# Reshaping a nanobody against a helix-turn-helix protein

The target was a helix-turn-helix protein from Eubacteriales, possibly a single domain of a longer chain. The site lay in its N-terminal portion, where helices and adjoining loops presented a mix of hydrophobic, polar and charged side chains.

Target sequence: MSENTNRVLLRMQELLAERDWSIYKLAKESDIPYSSVNNIFIRNTCPTIVSLEKICKGFDVTLSEFFSYDTPIKQRTDLSTKERKIIHKYRELPRNDKKILEAYLDGLLKK

Starting nanobody: QVQLQESGGGLVQAGGSLRLSCAASGSTGRIQSTGWYRQAPGKEREFVAGIKSDGSTTYADSVKGRFTISRDNDTVYLQMNSLKPEDTAVYYCAASLYFINPRSGLYLYWGQGTQVTVSS

Modelled complex:
């Protein structure tokens, strides 16, 4: 029970750190009140399934991706410095701009 | 990403003092919570002290009045006075980019630890 709460909050911290997000940014992207997200951290509580689904949508990940705790760090860290910069910029884009970038990349690759 | 390096451990006689340091590197400006934990042989890791970016501090009852946590820029210190053999442990520094309950141990970043041995 506490072990599951521990993994969820740690995973949330991982995803926030990857995106360089604040808790306020997560609450905004998830359409959850700031105080509700902040209480997860302060009180070390496990979010409800409804809240977790909203949090995953805010992070733009599936529940499966959220719960992939055992993904090897080597897979995450074998990107080049340039590749990491590109991924960081992509994550900062609004959803509509992400789609535009993806379409542009698809166009370049068909050559 | 944050890397933490502890230093200042060693052998000291009971009643003595040590000052542990936790130097942070990487994205250190985003650290909001830093804590010290310790683990003695055959025991579970336990909370010692924590400090948040707003200056607030928290201590385990077993070290209150003897240990003081403080921060200077990117380095967090643990001043340990009136040391007892029961304080013998590996001491770990931990950090989070968020305000968390320091007793929870839910820190994303951990150091490798520094040995403190208090002889009687």
């Amino acid at each position: 029970m506490s072990e599951n709460t521990n993994r969820v909050l740690l995973r949330m911290q991982e995803l926030l750190a990857e995106r360089d997000w604040s808790i306020y940014k997560l609450a905004k992207e998830s359409d959850i009140p700031y105080s509700s997200v902040n209480n997860i951290f302060i009180r070390n509580t496990c979010p409800t399934i409804v809240s977790l689904e909203k949090i995953c949508k805010g992070f733009d990940v599936t529940l499966s991706e959220f719960f992939s705790y055992d993904t090897p760090i080597k897979q995450r860290t074998d990107l080049s410095t340039k590749e990491r910069k590109i991924i960081h910029k992509y994550r900062e884009l609004p959803r509509n701009d992400k789609k535009i970038l993806e379409a542009y990349l698809d166009g370049l690759l068909k050559k | 990403q944050v890397q933490l390096q502890e230093s200042g451990g060693g052998l000291v006689q009971a009643g003595g003092s040590l000052r542990l340091s936790c130097a942070a590197s990487g994205s250190t400006g985003r650290i909001q919570s830093t804590g010290w934990y310790r683990q003695a042989p055959g025991k579970e890791r336990e909370f010692v002290a924590g400090i948040k970016s707003d200056g607030s501090t928290t201590y385990a009852d077993s070290v209150k009045g003897r240990f003081t946590i403080s921060r200077d820029n990117d380095t967090v210190y643990l001043q340990m006075n009136s040391l007892k053999p029961e304080d013998t442990a590996v001491y770990y520094c931990a950090a989070s980019l968020y305000f968390i309950n320091p007793r929870s141990g839910l820190y994303l970043y951990w150091g490798q630890g520094t040995q403190v041995t208090v002889s009687s």

All structures and binding outcomes here were predicted by computation, and none was measured. Residues are numbered sequentially along each chain, without an antibody numbering scheme.

The starting binder relied mostly on its CDR3 loop, which lay across target Q13 and reached the hydrophobic L16, I23 and F41. From CDR1, binder R30 formed a salt bridge with target D20. Each mutant was built on the running best, initially this design, and compared with it. All swaps were in the binder.

## 1. K52->R/D54->L

Neither K52 nor D54, both in CDR2, had a steady contact with the target. The model suggested that these swaps greatly hindered recognition. The mutant could not be placed reliably on the target, and the contacts did not explain why.

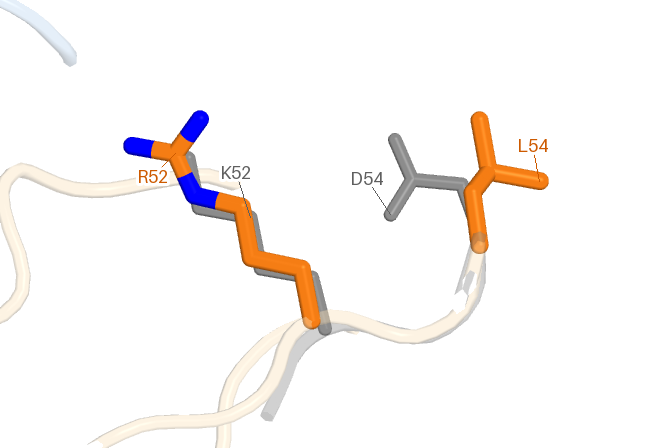
K52->R/D54->L, with no target residue near enough to draw; close-ups show old side chains in gray, new ones in orange and target residues in blue. Throughout, dashed lines are the polar contacts of just the one model drawn; the text follows the consensus of the predictions, so the two can differ.

## 2. Y98->M/Y107->M/L108->K

In CDR3, Y98 lay against target Q13, L16, S22, I23 and F41 and hydrogen-bonded to the W21 backbone. Binder Y107 grazed target L10, while L108 rested on target Q13 and E14. The predicted effect was much weaker binding. No dependable complex emerged. Losing the well-embedded ring at 98 was a plausible cause, though the other swaps could have contributed.

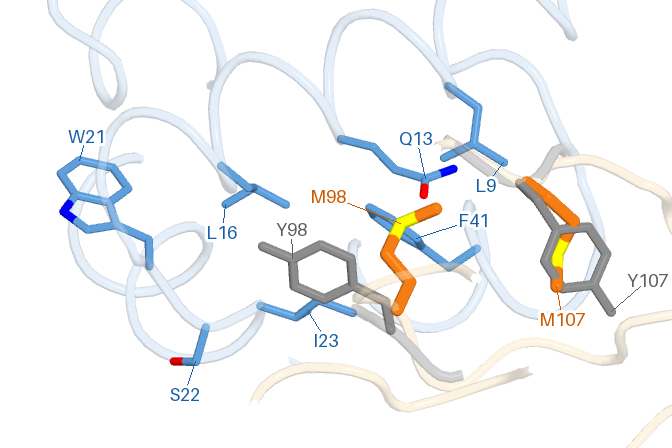
Y98->M/Y107->M overlaid on the earlier pose, with target L9, Q13, L16, W21, I23 and F41.

## 3. S96->T/L106->N

In CDR3, S96 hydrogen-bonded to target Q13. Binder L106 touched target N6, L9 and N44, and its backbone also bonded to Q13. With these swaps installed, the mutant was predicted to be a superior binder, and it became the running best.

Both positions kept their bonds to Q13. N106 stayed against target N6 and L9 and added hydrogen bonds to N44 and the N6 backbone, although binder Y98 lost touch with target S22. Asparagine is close to leucine in size, but its amide can donate and accept hydrogen bonds, which probably suited this polar edge.

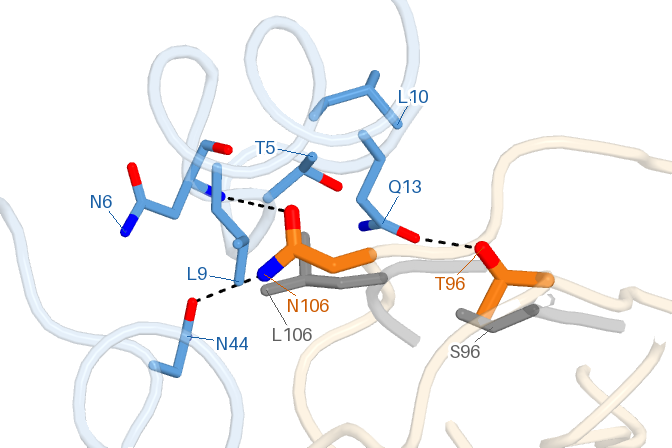
S96->T/L106->N with target N6, L9, Q13 and N44.

## 4. S104->L/G105->D

In CDR3, S104 sat against target N44, and G105 brushed target T5. Here, predicted binding suffered badly. The model found no convincing placement. Glycine allows backbone angles that other residues resist, so replacing it may have distorted the loop, or leucine may have fitted poorly at 104.

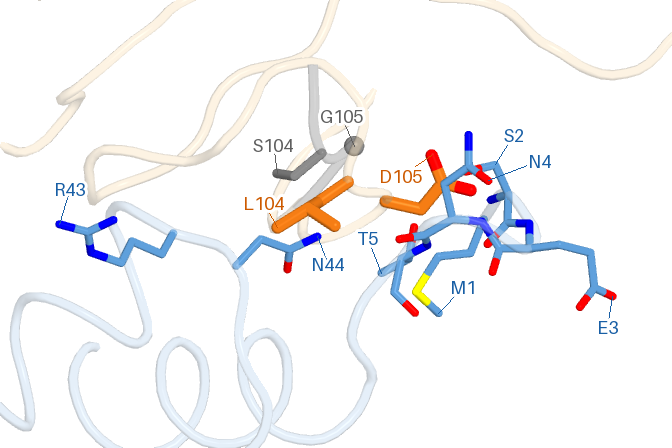
S104->L/G105->D overlaid on the earlier pose, with target M1 through T5, R43 and N44.

## 5. T96->S/F99->G

T96 hydrogen-bonded to target Q13, and F99, also in CDR3, lightly touched target F41 and I42. The computed outcome was a loss of binding. The new residues made the same contacts, leaving the loss unexplained. Both swaps allow more backbone freedom, so a floppier loop was one possibility.

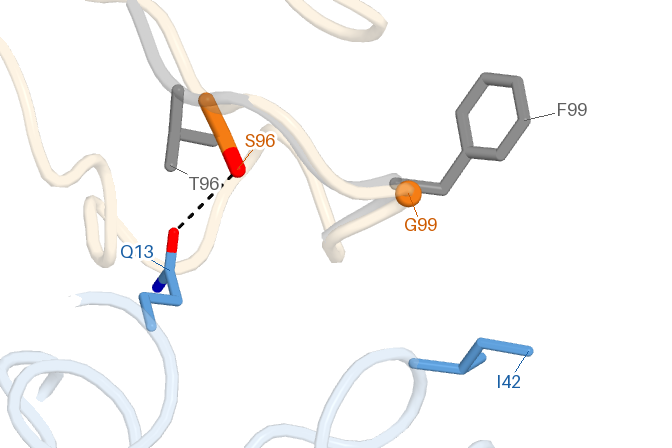
T96->S/F99->G with target Q13 and I42.

## 6. R30->E/Y98->M/F99->I

R30 paired with target D20, Y98 covered the hydrophobic patch and bonded to the target W21 backbone, and F99 skimmed target F41 and I42. The model suggested that this combination hindered recognition.

E30 put a negative charge beside the negative D20. M98 kept the patch contacts without the hydrogen bond, while I99 settled against I42. Charge repulsion and the missing ring were both reasonable suspects.

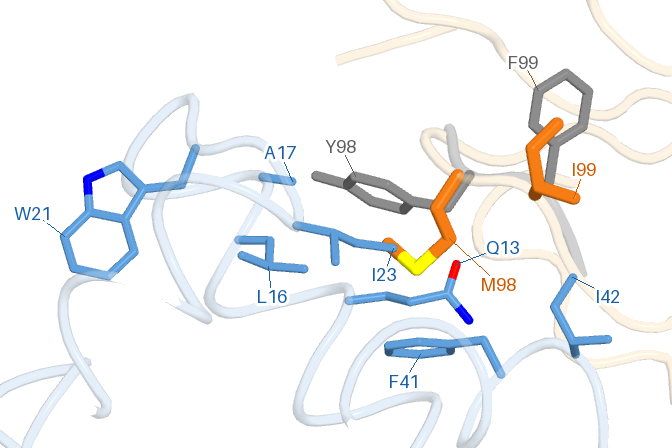
Y98->M/F99->I with target Q13, L16, W21, I23, F41 and I42.

## 7. N106->L/Y107->F

N106 hydrogen-bonded to target N44 and the N6 backbone, while Y107 just reached target L10. The expected effect was weaker binding.

Leucine lost those bonds but retained contact with N6 and L9 and the backbone bond to Q13. F107 touched L10 as lightly as before, and binder Y98 gained a bond to the target A17 backbone. The result pointed to the value of the amide at 106, without isolating it.

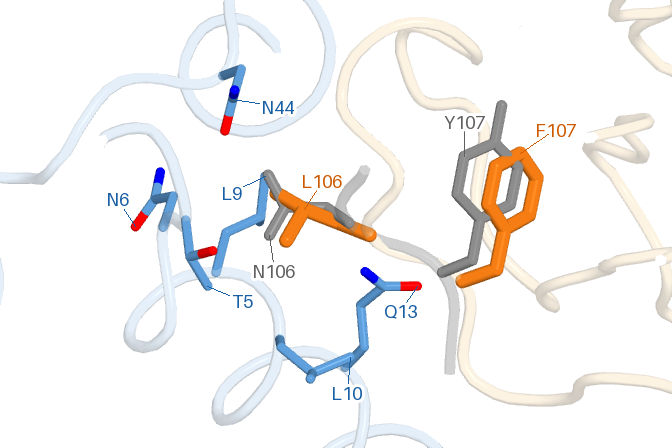
N106->L/Y107->F with target N6, L9, L10, Q13 and N44.

## 8. L97->F/S104->D

In CDR3, L97 rested on target A17 and S104 on target N44. Carrying these swaps, the mutant was modelled as a superior binder and became the running best.

F97 and D104 kept the same partners, and binder R30 gained a hydrogen bond to the A17 backbone. A broad ring may have covered the small alanine better, but neither swap could be credited alone.

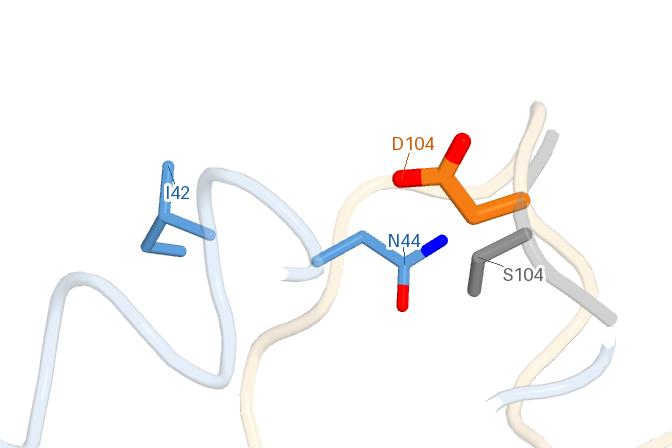
S104->D with target I42 and N44.

## 9. R30->W/Y98->I/N101->M

R30 held target D20 and the A17 backbone. Y98 occupied the hydrophobic patch, now bonding to the backbones of target A17 and W21, and N101 in CDR3 grazed target F41 and I42. Predicted binding suffered severely. No trustworthy bound arrangement was found, perhaps because the salt bridge and the ring at 98 were removed together.

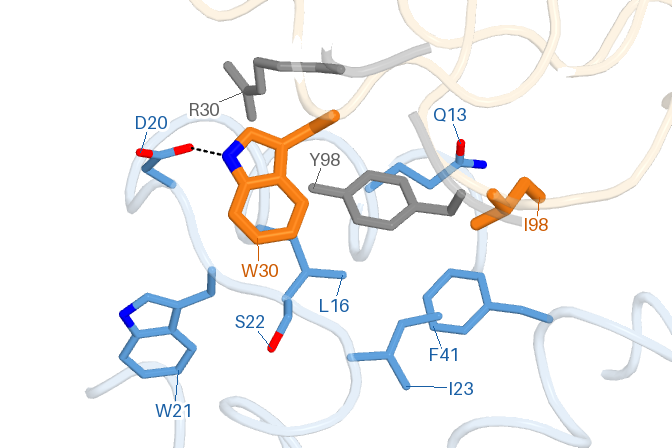
R30->W/Y98->I with target Q13, L16, D20, W21, I23 and F41.

## 10. K52->L/F99->V/Y107->M

K52 had no lasting target contact, F99 only skimmed target F41 and I42, and Y107 brushed target L10. The computed outcome was a gain in binding, and all three swaps passed into the running best.

V99 nestled against I42, and its binder neighbour I100 gained contact with F41. L52 still had no steady partner, and M107 remained marginal. The compact, branched valine may have let the loop sit closer to this hydrophobic surface, although the other swaps could have helped indirectly.

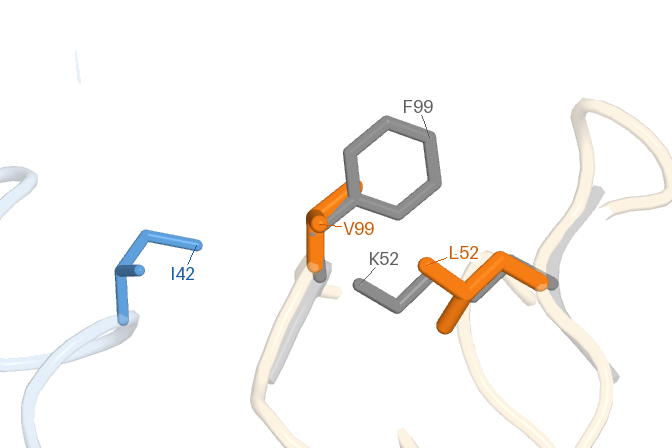
K52->L/F99->V with target I42.

## 11. Y98->F/D104->N

Y98 lay in the patch and bonded to the target A17 and W21 backbones, while D104 touched target N44. The model suggested that the swaps left recognition about the same, and the running best was retained.

F98 lost the hydrogen bonds but still met target Q13, L16, I23 and F41, and N104 still met N44. Unless the swaps offset each other, neither the hydroxyl at 98 nor the charge at 104 mattered much.

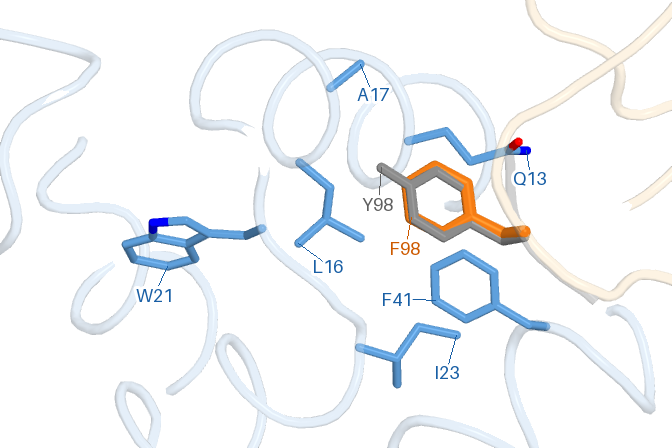
Y98->F with target Q13, L16, A17, W21, I23 and F41.

## 12. Y98->A/Y109->F

Y98 spanned target Q13, L16, I23 and F41, whereas Y109 in CDR3 only grazed target A17. The predicted effect was far weaker binding.

A98 reached only F41, F109 had no steady contact, and binder Q1 lost a hydrogen bond to the A17 backbone. Set beside mutant 11, this suggested that the ring supplied most of the value of Y98.

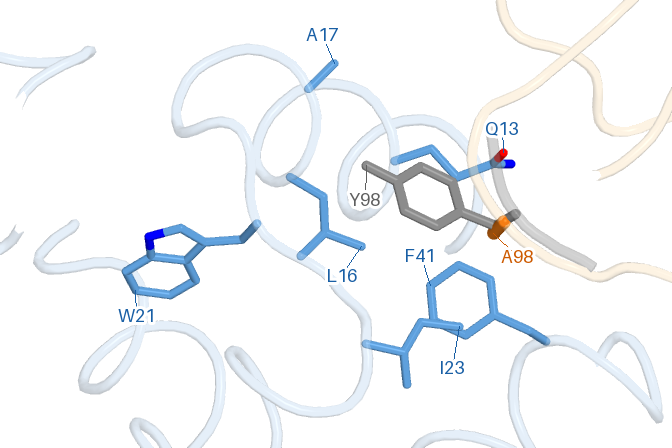
Y98->A with target Q13, L16, A17, W21, I23 and F41.

## 13. N106->V/M107->V

N106 hydrogen-bonded with target N6, Q13 and N44 and leaned on L9, while M107 brushed target L10. With both valines installed, the mutant was predicted to be a far inferior binder. Its position on the target was uncertain. Valine's side chain cannot form hydrogen bonds, and adjacent branched residues may also have strained the loop.

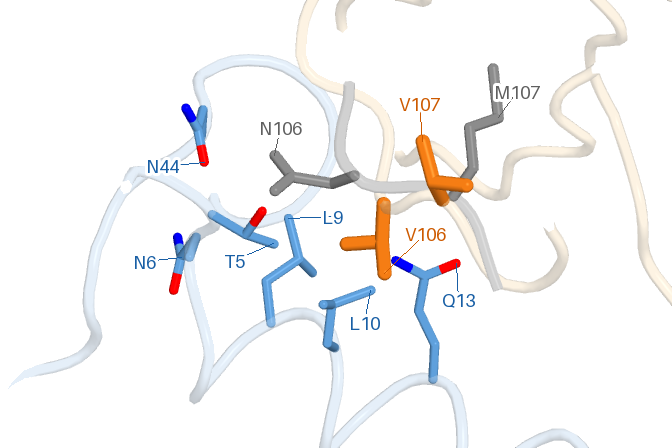
N106->V/M107->V overlaid on the earlier pose, with target N6, L9, L10, Q13 and N44.

## 14. N101->H/L108->Y

N101 lightly touched target F41 and I42, and L108 lay on target Q13 and E14. In this case, modelled binding suffered greatly.

Y108 kept the same partners, and H101 grazed only I42. Elsewhere, binder Q1 and F97 lost their contacts with target A17, and R30 no longer pressed against target D20. The larger tyrosine may have levered the binder out of position, though histidine could have shared the blame.

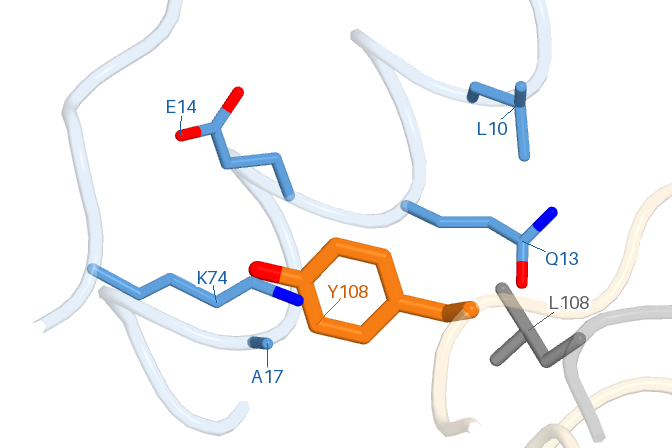
L108->Y with target L10, Q13, E14, A17 and K74.

## 15. T96->K/V99->T

T96 bonded to target Q13, and V99 sat against target I42. The computed outcome was a large loss of binding. The model did not settle on a reliable complex. A long, charged lysine probably fitted poorly beside Q13, and threonine would have brought a hydroxyl to a hydrophobic contact.

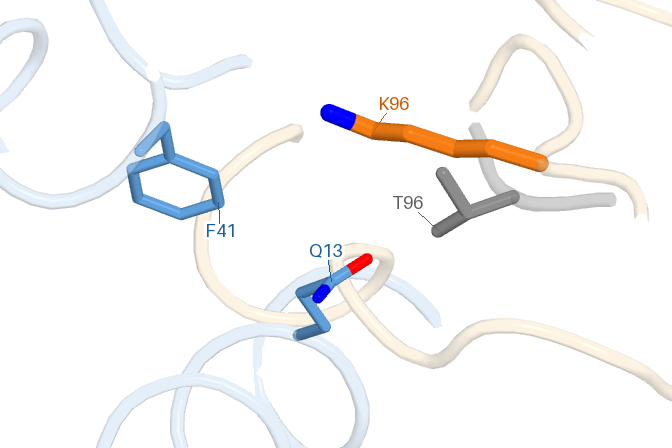
T96->K overlaid on the earlier pose, with target Q13 and F41.

## 16. T96->Y/Y98->I/I100->H

T96 bonded to target Q13, Y98 filled the patch, and I100 rested on target F41. The model suggested that these swaps severely hindered recognition. No credible binding geometry remained to inspect. Crowding at 96, loss of the ring at 98 and added polarity at 100 were all possible causes.

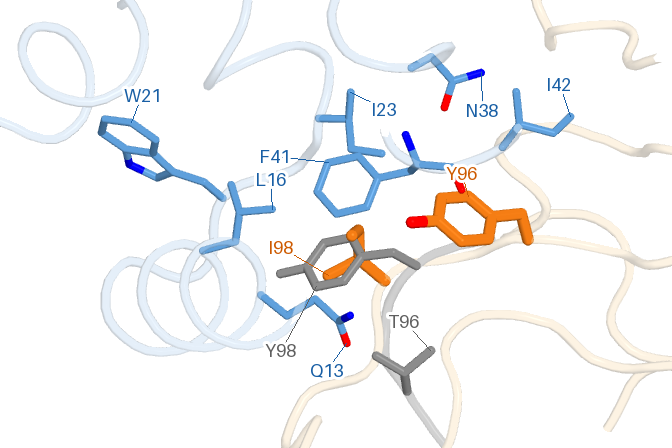
T96->Y/Y98->I with target Q13, L16, W21, I23, F41 and I42.

## 17. Y98->G/I100->V

Y98 and I100 both touched target F41, with Y98 extending across the rest of the patch. The expected effect was much weaker binding. The mutant could not be positioned with confidence. Removing the entire side chain at 98 seemed a likelier cause than trimming I100, in keeping with mutant 12.

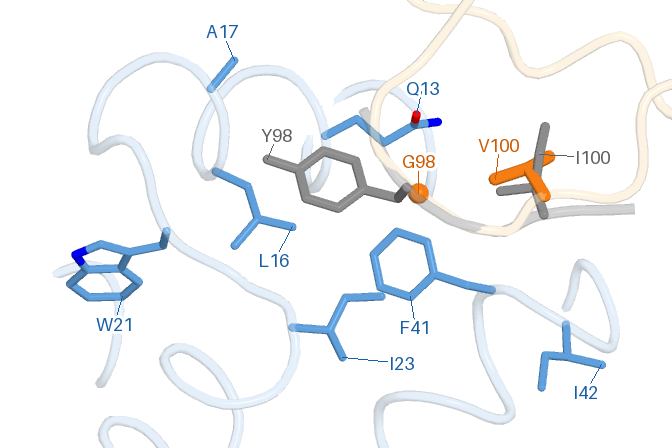
Y98->G/I100->V with target Q13, L16, I23, F41 and I42.

## 18. T96->H/D104->F/L108->H

T96 bonded to target Q13, D104 met target N44, and L108 covered target Q13 and E14. With these swaps in place, the mutant was predicted to be a much poorer binder. Its placement was unresolved. Rings at 96 and 108 may have crowded Q13, and phenylalanine may have been too bulky or nonpolar beside N44.

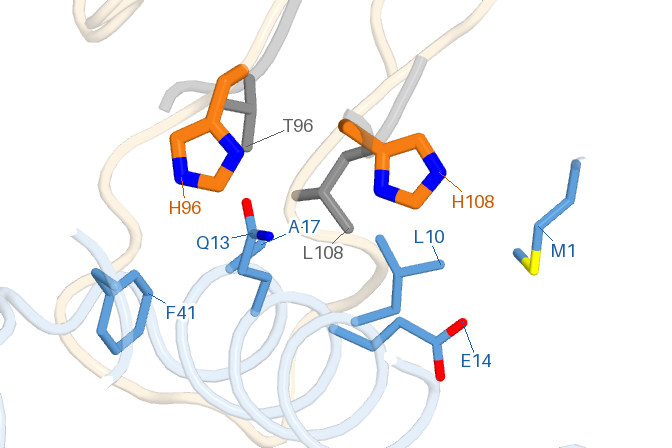
T96->H/L108->H overlaid on the earlier pose, with target L10, Q13, E14, A17 and F41.

## 19. T34->S/T96->S

T34 in CDR1 had no steady target contact, while T96 bonded to target Q13. The computed outcome was a loss of binding. Contacts were unchanged and offered no explanation. As in mutant 5, threonine's methyl group at 96 may have helped shape the loop, but that swap was never tested alone.

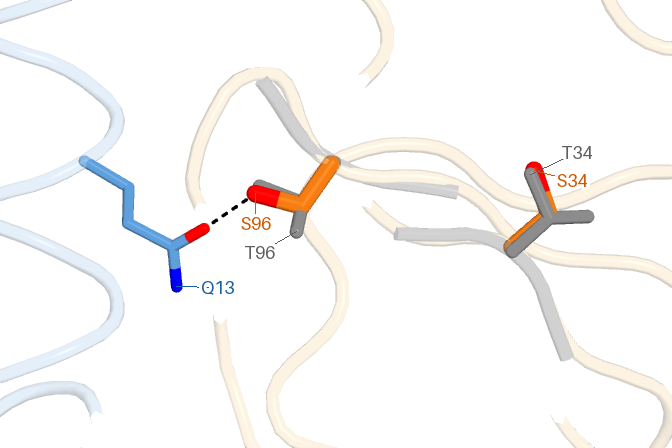
T34->S/T96->S with target Q13.

## The final design

Mutant 10 was the overall best. It carried K52->L/S96->T/L97->F/F99->V/S104->D/L106->N/Y107->M and was predicted to bind far better than the start, through a confidently modelled interface.

Final sequence: QVQLQESGGGLVQAGGSLRLSCAASGSTGRIQSTGWYRQAPGKEREFVAGILSDGSTTYADSVKGRFTISRDNDTVYLQMNSLKPEDTAVYYCAATFYVINPRDGNMLYWGQGTQVTVSS

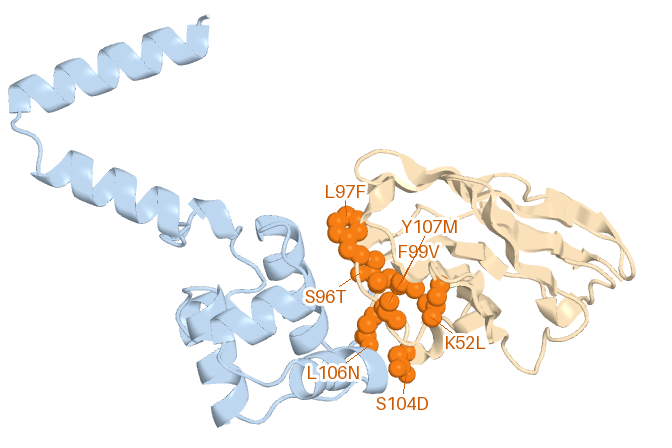
The final complex, with the target in pale blue, the binder in pale orange and side chains that differ from the start as orange spheres.

## What this target wants from a binder

The predictions favored an aromatic ring at binder position 98, lying against target Q13, L16, I23 and F41, with tyrosine and phenylalanine serving about equally. Around it they favored hydrophobic side chains: F97 on target A17, V99 on target I42 and I100 on target F41.

At the polar parts of the site, they favored compact hydrogen-bonding residues, with threonine at 96 for target Q13 and asparagine at 106 for target N44 and the N6 backbone. The preferred designs also kept a small polar residue at 104, leucine at 108 over target Q13 and E14, and a positive arginine at 30 opposite target D20.

The predictions disfavored nonaromatic residues at 98, large ones at 96, nonpolar ones at 104 or 106, rings or lysine at 108, and a negative charge at 30. Because every mutant combined swaps, these preferences remained inferences, best supported where several mutants agreed.